Biochemist: The target is an N-acetyltransferase from Eubacteriales: MEVKHESDIFYIGKNKEDYQTKVTYTFFRDDVIVIKETRSKKEYRGQGQAKKVLAAVIEWAREKDMKILPECPYASKVMRENDDYTDMIFSDGKNESSE

The starting antibody Fv, with heavy (HC) and light (LC) chains each numbered sequentially, is: VH: QVQLQQSGAELARPGASVKLSCKATGYTLSYQEMQWVKQRPGQGMEWIGAIHPYYDYTRYTQKFKGKATLTADKSSSTAFMQLRSLASEDSAVYYCAREEISSPDESREYWGQGTTLTVSS VL: QAVVTQESALTTSPGETVTLTCRSSTGAVTTRQRPNWVQEKPDHLFTGLIGGNLNRFPGVPARFSGSLIGDKAALTITGAQTEDEAIYFCALLLGDVRVFGGGTKLTVL

Predicted starting complex, target first:
């Protein structure tokens, strides 16, 4: 399934209102986005869609020279556990996180 | 119609502290970074630092670490800058500014009207 | 330590094309430095012109454009107008802070 990007949402589905899986974000500043929510509708969970949508967000951010603050727990886990994504985590002025 | 309304002119003595404010009106639902800038006559512009009101995240130009403290009250959409240990070189006009970003390709930039600080002995 | 350098003054005439530049002491200016251009007119009237993505802010006249030229950020005014007489500042993201240039006083005669 193709990942689509409209406004502040990346998703798999017919449109942003009729999605199967979505990742939403906001801007922290002009070069940093915050991943706010990762959600799959019940019937689409466990199919790897969330990981696929998140990968599209990360690749897009890299293309735009942006970093990511993964506020969403799922996004935080995936990005911190994947060596290919650790360079994309926003950490300037913050060396350690207690959570 | 976002507007940044800054507090009024301040007169202070050397060694004192002042707290300047910048209130966002119009679109108060978008809490993006508030920046602070100092302008002295003939000295151009100096970026002091920025605060993200929602995350209470701050960053400062090295010169202003220890001089300026940025805070925010999310419920009132107001950012604050405290300047301490005032000296004559702190006399300046201080601006707040904010970029409201709708997408990577679309944003708006807003500037406050400035607050004049005079430090006199 | 980082310094952002702009021309101190430039003179142009109505209808001419003028380019203001913005250089960093830390190296080449790329989109990673998020160049931002701001116009100051009398009575401390600040107007954002170009955002860090090099796009014009809404409402900014089309004669203003932002670009990268060589190792510098550039603001080009194509067909300058008398009301464009102002001071133009650039600001660059250098590390985690923004650094303003000294400003370019543009005179339109």
């Amino acid at each position: 399934m193709e990942v689509k990007h409209e406004s502040d949402i990346f998703y798999i589905g017919k449109n942003k209102e009729d999605y199967q899986t979505k990742v939403t974000y906001t801007f922290f500043r002009d070069d940093v986005i915050v991943i706010k929510e990762t959600r799959s509708k019940k019937e689409y969970r466990g199919q790897g869609q969330a990981k696929k949508v998140l990968a599209a967000v990360i690749e897009w951010a890299r293309e735009k020279d942006m970093k990511i603050l993964p506020e969403c727990p799922y996004a935080s886990k995936v990005m911190r556990e994947n060596d290919d994504y650790t360079d994309m985590i926003f950490s300037d002025g913050k060396n350690e996180s207690s959570e | 119609q976002v507007q940044l309304q800054q507090s009024g002119a301040e007169l202070a003595r050397p060694g004192a502290s002042v707290k300047l404010s910048c209130k966002a009106t119009g679109y108060t639902l978008s809490y993006q970074e508030m920046q602070w800038v100092k302008q002295r006559p003939g000295q151009g512009m100096e970026w002091i630092g920025a605060i993200h009101p929602y995350y209470d995240y701050t960053r400062y130009t090295q010169k202003f670490k220890g001089k300026a403290t940025l805070t925010a009250d999310k419920s009132s959409s107001t950012a604050f800058m405290q300047l301490r240990s005032l000296a004559s070189e702190d006399s300046a006009v201080y601006y707040c500014a904010r970029e409201e970003i709708s997408s990577p390709d679309e944003s708006r930039e807003y500037w406050g009207q400035g607050t004049t600080l005079t430090v006199s002995s | 330590q980082a310094v952002v350098t702009q021309e101190s003054a430039l003179t142009t005439s109505p209808g001419e094309t003028v380019t203001l530049t913005c250089r960093s002491s830390t190296g080449a200016v790329t989109t990673r430095q998020r160049p931002n251009w701001v116009q100051e007119k009398p009575d401390h009237l600040f107007t954002g012109l170009i955002g860090g993505n090099l796009n014009r802010f809404p409402g900014v006249p089309a004669r203003f454009s932002g670009s990268l030229i060589g190792d510098k950020a550039a603001l080009t005014i194509t067909g300058a107008q008398t009301e464009d007489e102002a001071i133009y500042f650039c600001a660059l993201l250098l590390g985690d802070v923004r650094v303003f240039g000294g400003g370019t006083k543009l005179t339109v005669l």

Structural biologist: Every structure and effect on binding here is computed rather than measured.

Biochemist: How's predicted binding affected by HC p.Glu99Gln/p.Ser102Thr?

Structural biologist: Positively, so this mutant becomes the incumbent, the design to build on and beat. The starting antibody cannot be placed reliably on the target. Now, in CDR-H3, Gln99 grazes target Asp30 and Thr102 grazes target Phe27. Removing a negative charge near an aspartate may help, but the two changes' contributions can't be separated.

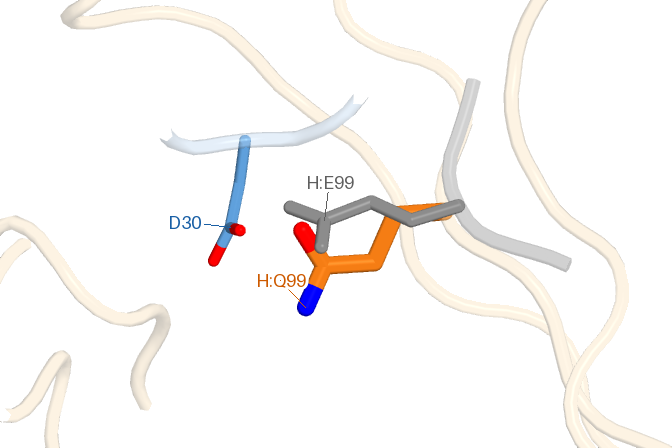
HC p.Glu99Gln beside target Asp30, with the old side chain gray, the new one orange and the target blue. Each close-up shows one of several predicted models, with close polar atoms joined by dashes; the discussion ignores those that don't recur across predictions.

Biochemist: In what direction, if any, would HC p.Tyr57Trp move modelled binding?

Structural biologist: It stays about level, and the incumbent remains. In CDR-H2, Tyr57 rests against target Phe28, Phe90, Asp92 and Asn95, and hydrogen-bonds to Arg29 and Asp92. Tryptophan keeps most of that packing and reaches target Leu69, but loses both bonds. A new salt bridge from HC Asp105 to target Lys64 may help compensate.

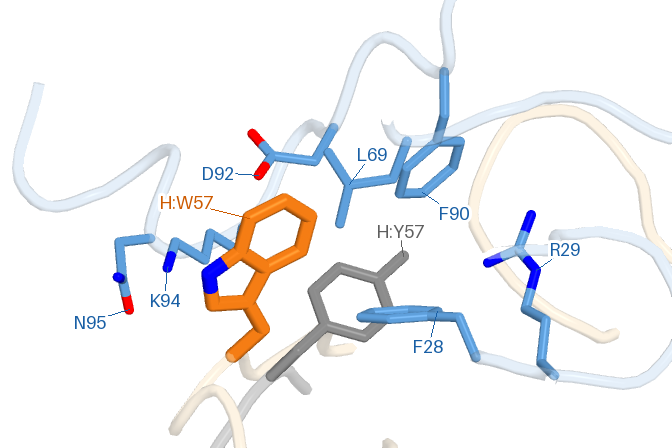
HC p.Tyr57Trp among target Phe28, Arg29, Leu69, Phe90 and Asp92.

Biochemist: Does HC p.Tyr55Arg leave affinity intact?

Structural biologist: No, predicted affinity drops. HC Tyr55 lies against target Phe28 and Val34 and hydrogen-bonds to Glu71, whereas the mutant has no dependable placement. Arginine could in principle pair with the glutamate, but is probably a poor substitute for a ring on that hydrophobic patch.

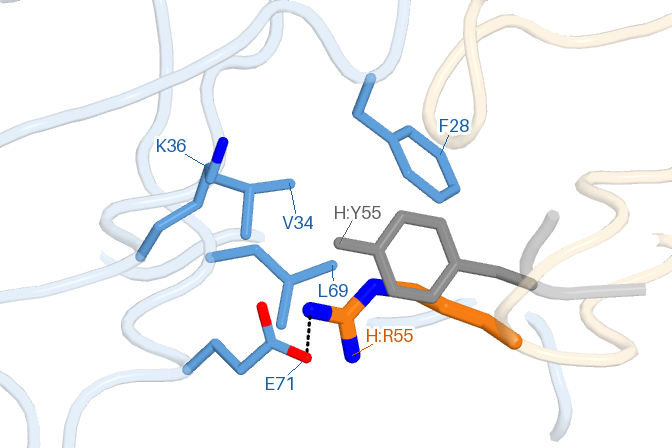
HC p.Tyr55Arg with target Phe28, Val34 and Glu71.

Biochemist: How's computed binding affected by HC p.Gln32Gly?

Structural biologist: It isn't, really, so the change isn't kept. This CDR-H1 glutamine only brushes target Phe27 and Phe28, and glycine still brushes Phe28, suggesting the side chain contributes little. The salt bridge from LC Asp96 to target Arg29 also disappears, without evident cost.

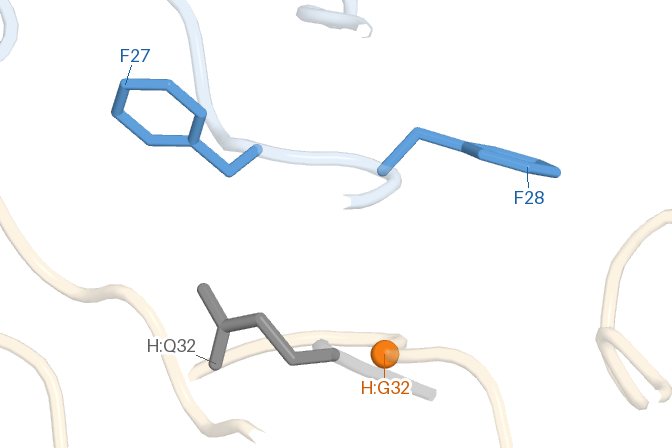
HC p.Gln32Gly near target Phe27 and Phe28.

Biochemist: Which way, if any, would HC p.Tyr55Asp/p.Tyr57Phe move binding?

Structural biologist: Downward, in the prediction, with no trustworthy binding geometry. Aspartate removes a ring from target Phe28 and Val34 and would bring a like charge near Glu71. Phenylalanine lacks the hydroxyl for bonding to target Arg29 and Asp92. Either change could be responsible.

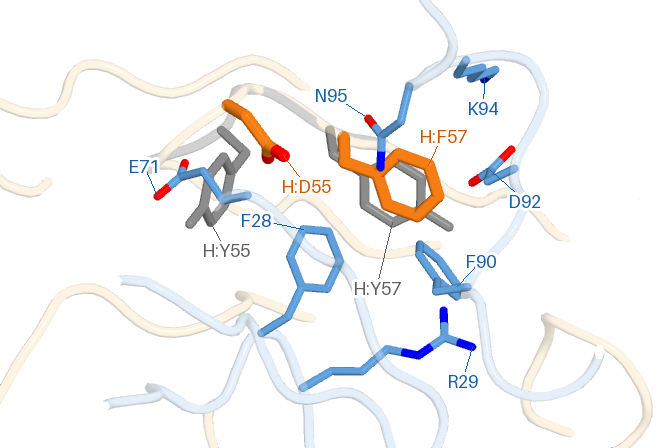
HC p.Tyr55Asp/p.Tyr57Phe overlaid on the earlier pose, with target Phe28, Arg29, Glu71 and Asp92.

Biochemist: Does LC p.Arg32Ser/p.Leu93Phe/p.Asp96Gln leave affinity intact?

Structural biologist: No, it is expected to fall. In the incumbent, Arg32 of CDR-L1 leans on target Asp65. In CDR-L3, Leu93 skims target Asp31, while Asp96 forms a salt bridge with target Arg29 but sits near the like-charged target Asp92. The mutant's placement is uncertain. Losing a positive charge beside an acidic surface may hurt, though no change is isolated.

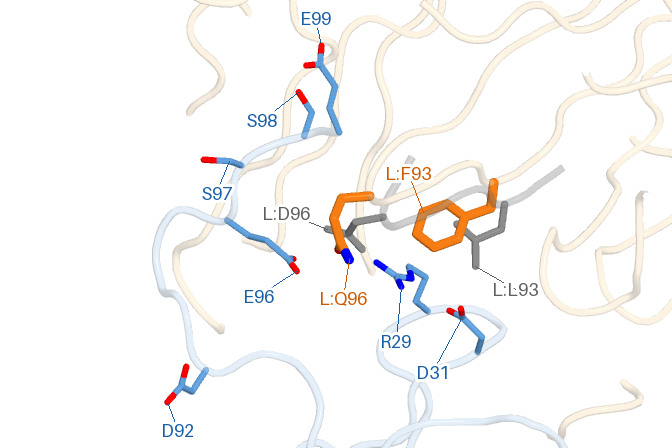
LC p.Leu93Phe/p.Asp96Gln with target Arg29, Asp31 and Asp92.

Biochemist: How's predicted binding affected by HC p.Tyr55Gly/p.Tyr57Phe?

Structural biologist: Negatively, and no convincing complex emerges. Glycine offers nothing to replace the ring against target Phe28 and Val34, and both tyrosine hydroxyls go. All three mutants lacking HC Tyr55 fare worse, which suggests that it matters, although only the arginine replacement tests it alone.

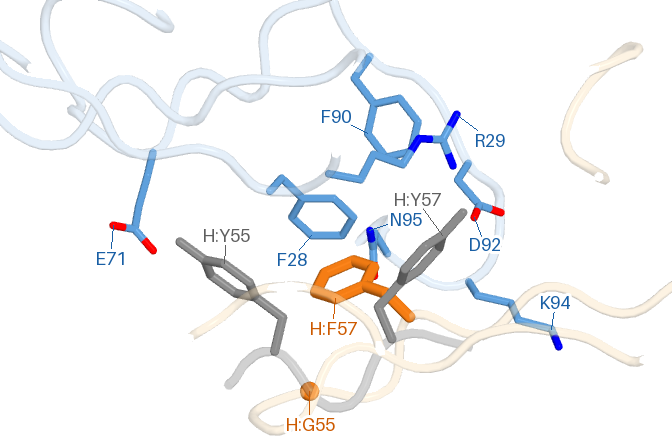
HC p.Tyr55Gly/p.Tyr57Phe overlaid on the earlier pose, with target Phe28, Arg29, Glu71 and Phe90.

Biochemist: In what direction, if any, would HC p.Tyr54Pro move modelled binding?

Structural biologist: Downward. HC Tyr54 only just reaches target Lys36, so that contact hardly explains why the mutant lacks a reliable fit. Proline restricts the backbone and may distort CDR-H2, which presents the neighbouring Tyr55.

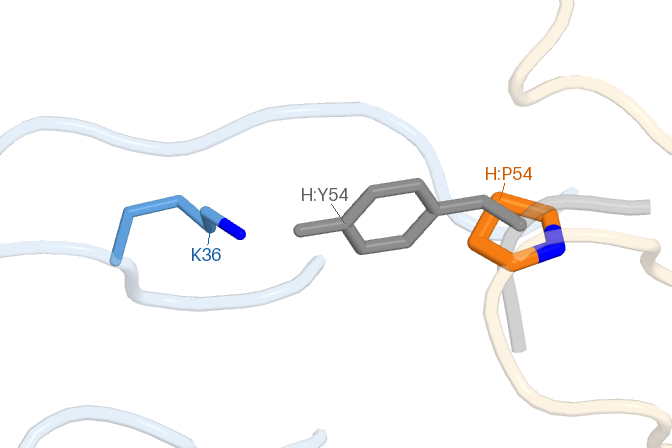
HC p.Tyr54Pro overlaid on the earlier pose, beside target Lys36.

Biochemist: Does LC p.Arg34Tyr leave affinity where it is?

Structural biologist: No, predicted affinity actually increases greatly, making this the incumbent. The CDR-L1 arginine lies against target Asp30 and Asp31, with a salt bridge to Asp30 and a hydrogen bond to its backbone. Tyrosine retains only the packing. HC His52 also loses its bond to the target Phe28 backbone, and HC Tyr57 its bonds to target Arg29 and Asp92. These contacts don't explain the gain.

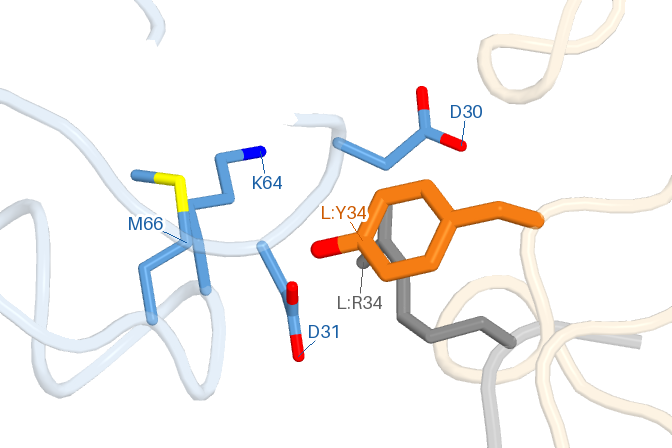
LC p.Arg34Tyr with target Asp30, Asp31, Lys64 and Met66.

Biochemist: How's computed binding affected by HC p.Tyr57Phe/p.Ile101Pro/p.Ser103Ala?

Structural biologist: Very negatively, and the antibody sits differently. Phenylalanine preserves the packing against target Phe28, Phe90 and Asp92. In CDR-H3, however, Ile101 normally meets target Phe27 and Asp30, and Ser103 meets target Ser7; neither replacement holds a steady contact. That points toward disruption of CDR-H3, perhaps by proline.

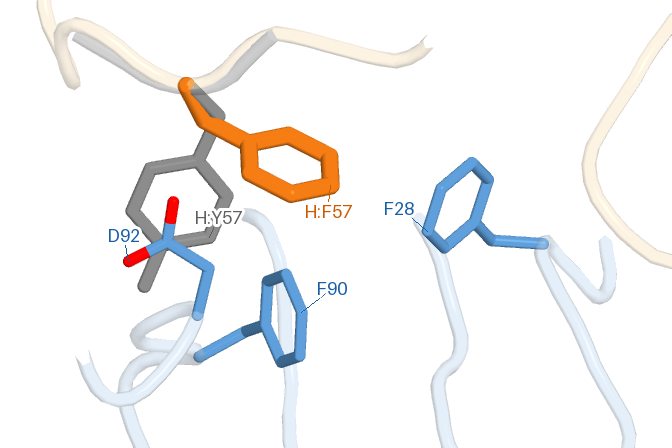
HC p.Tyr57Phe with target Phe28, Phe90 and Asp92, the earlier binder overlaid on the new pose.

Biochemist: Which way, if any, would HC p.Ser103Asp/LC p.Tyr34Asp move binding?

Structural biologist: Sharply downward, by prediction, leaving no well-defined complex. The serine touches target Ser7, and the tyrosine covers target Asp30 and Asp31. Another aspartate facing that acidic pair would plausibly be repelled, but the HC change may contribute too.

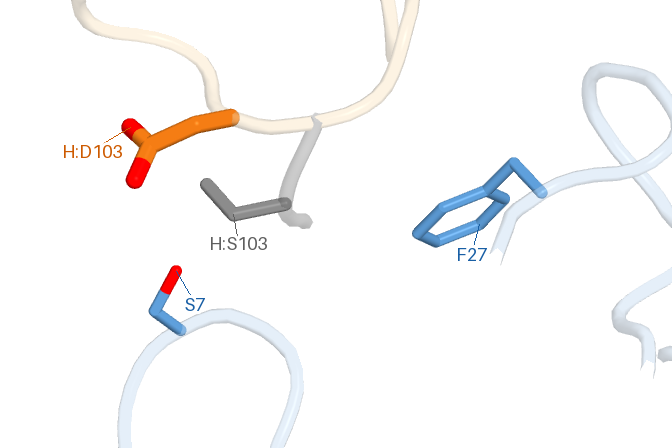
HC p.Ser103Asp overlaid on the earlier pose, near target Ser7 and Phe27.

Biochemist: Does LC p.Asp96Tyr leave affinity intact?

Structural biologist: No, modelled affinity drops steeply. In this incumbent the aspartate merely grazes target Arg29. Tyrosine instead settles against target Glu96, and HC Tyr55 loses a hydrogen bond to target Lys36. The extra bulk or missing charge may unsettle the interface, but the contacts don't account for so large a loss.

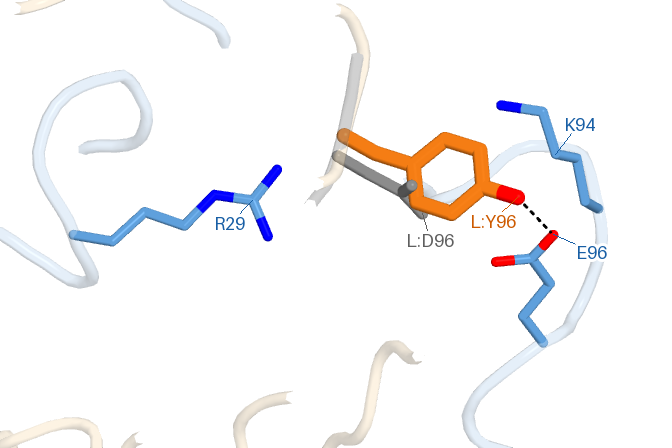
LC p.Asp96Tyr with target Arg29, Lys94 and Glu96.

Biochemist: How's predicted binding affected by HC p.Tyr31Asn/p.Tyr54Asn/p.Tyr57Val?

Structural biologist: Hardly at all, so the incumbent stands. HC Asn31 keeps a faint contact with target Phe27 but not Phe28, and HC Asn54 gives up marginal ones with target Lys36 and Glu71. HC Val57 still meets target Phe28 and Asp92, though not Phe90. Apparently none of these rings is essential here, nor is the bond from HC Tyr55 to target Lys36, which also goes.

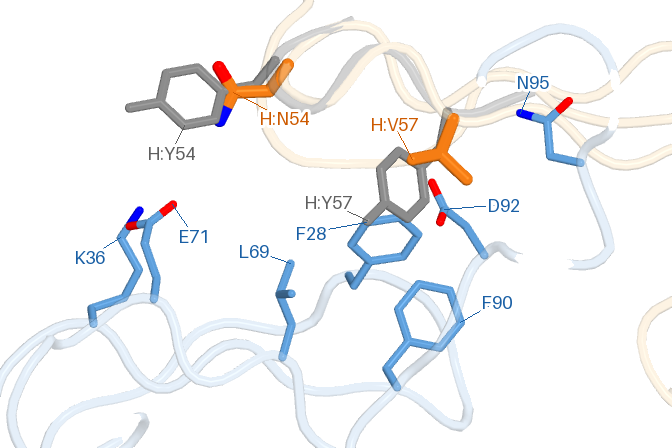
HC p.Tyr54Asn/p.Tyr57Val among target Phe28, Lys36, Glu71, Phe90 and Asp92.

Biochemist: In what direction, if any, would HC p.Tyr55Ser/LC p.Tyr34Leu move computed binding?

Structural biologist: Far downward, and the mutant can't be positioned with confidence. HC Tyr55 nestles against target Phe28, Val34, Leu69 and Glu71, bonding to Lys36 and Glu71. Serine has a hydroxyl but probably lacks the reach and surface to do the same. Leucine also removes the ring from target Asp30 and Asp31, so the blame can't be assigned.

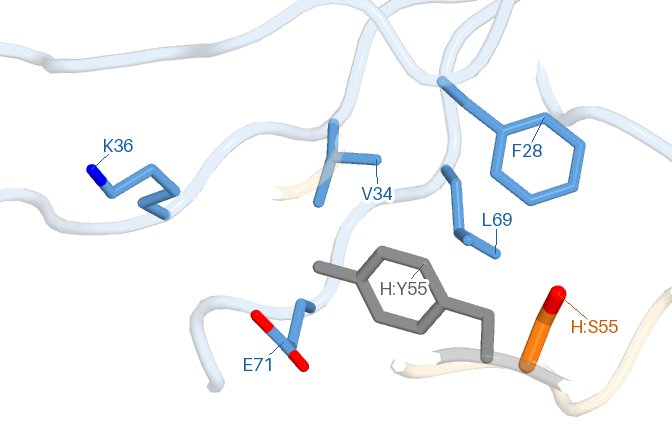
HC p.Tyr55Ser with target Phe28, Val34, Lys36, Leu69 and Glu71.

Biochemist: Does HC p.Ile101Met/LC p.Tyr34Arg/LC p.Asn53Met leave affinity where it is?

Structural biologist: No, predicted affinity rises, and this mutant becomes the incumbent. HC Met101 keeps isoleucine's contacts with target Phe27 and Asp30. The restored LC Arg34 trades tyrosine's packing for hydrogen bonds to the target backbone at Asp30, Lys64 and Asp65. In CDR-L2, Met53 brushes target Lys64, where asparagine has no lasting contact.

The antibody also shifts. New hydrogen bonds join HC His52 to the target Phe27 backbone, HC Tyr57 to target Arg29, and the HC Thr58 backbone to target Lys94. HC Tyr55 loses its bond to target Lys36 and its packing against Leu69, and HC Tyr57 leaves target Phe90. Arginine may suit this shifted arrangement better than the earlier one, but no single change earns the credit.

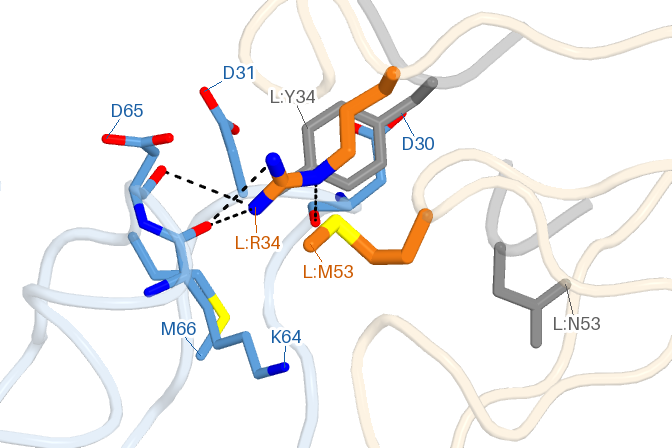
LC p.Tyr34Arg/p.Asn53Met with target Asp30, Asp31, Lys64 and Asp65.

Biochemist: How's modelled binding affected by HC p.Pro104Asp?

Structural biologist: Negatively. This CDR-H3 proline sits against target Phe27, Trp60, Lys64 and Met66, a largely hydrophobic patch. Aspartate retains only Lys64, forming a salt bridge, while HC Tyr55 regains its bond to target Lys36. Those polar gains apparently don't repay the lost nonpolar packing.

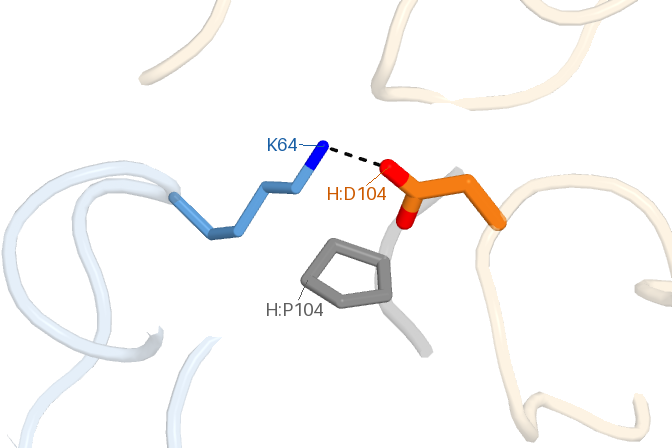
HC p.Pro104Asp beside target Lys64, the earlier binder overlaid on the new pose.

Biochemist: Which design comes out best overall?

Structural biologist: The one carrying HC p.Glu99Gln/p.Ile101Met/p.Ser102Thr and LC p.Asn53Met, with LC Arg34 back as it starts. It is predicted to bind far better than the starting antibody, through a confidently modelled interface. Its sequence is: VH: QVQLQQSGAELARPGASVKLSCKATGYTLSYQEMQWVKQRPGQGMEWIGAIHPYYDYTRYTQKFKGKATLTADKSSSTAFMQLRSLASEDSAVYYCARQEMTSPDESREYWGQGTTLTVSS VL: QAVVTQESALTTSPGETVTLTCRSSTGAVTTRQRPNWVQEKPDHLFTGLIGGMLNRFPGVPARFSGSLIGDKAALTITGAQTEDEAIYFCALLLGDVRVFGGGTKLTVL

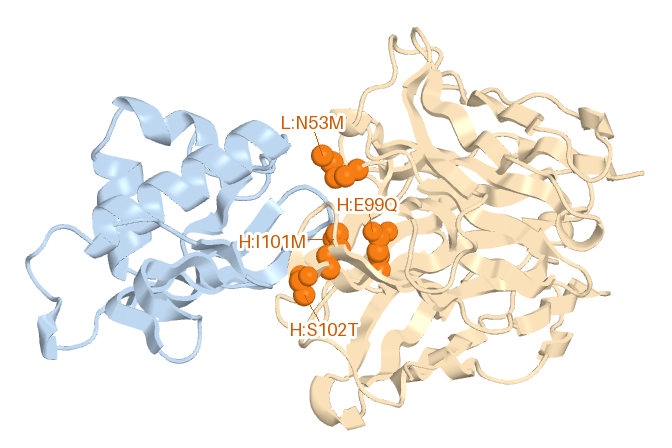
The whole final complex, with the target pale blue, the binder pale orange and side chains that differ from the start as orange spheres.

Biochemist: So what does this target want from a binder?

Structural biologist: The predictions favor nonpolar packing around target Phe27 and Phe28, edged with polar contacts. HC Tyr55 supplies a ring for target Phe28 and Val34 and a hydroxyl for Glu71. HC Pro104 fits the patch around target Trp60, and methionine or isoleucine at HC 101 covers target Phe27. HC 57 is more tolerant, accepting tryptophan or, alongside other changes, valine. HC Gln99 and Thr102 are favored as a pair, with the threonine finally touching target Ser7 and bonding through its backbone to target Tyr25.

The target's acidic loops are met by LC Arg32 and Arg98, which form salt bridges with target Asp65 and Asp30 respectively, though neither is tested alone. LC 34 takes tyrosine for packing or arginine for backbone hydrogen bonds, depending on context.

The predictions argue against replacing HC Tyr55, or placing proline at HC 54, aspartate at HC 104 or tyrosine at LC 96. Less certainly, because they come with other changes, they also disfavor proline at HC 101 and aspartate or leucine at LC 34.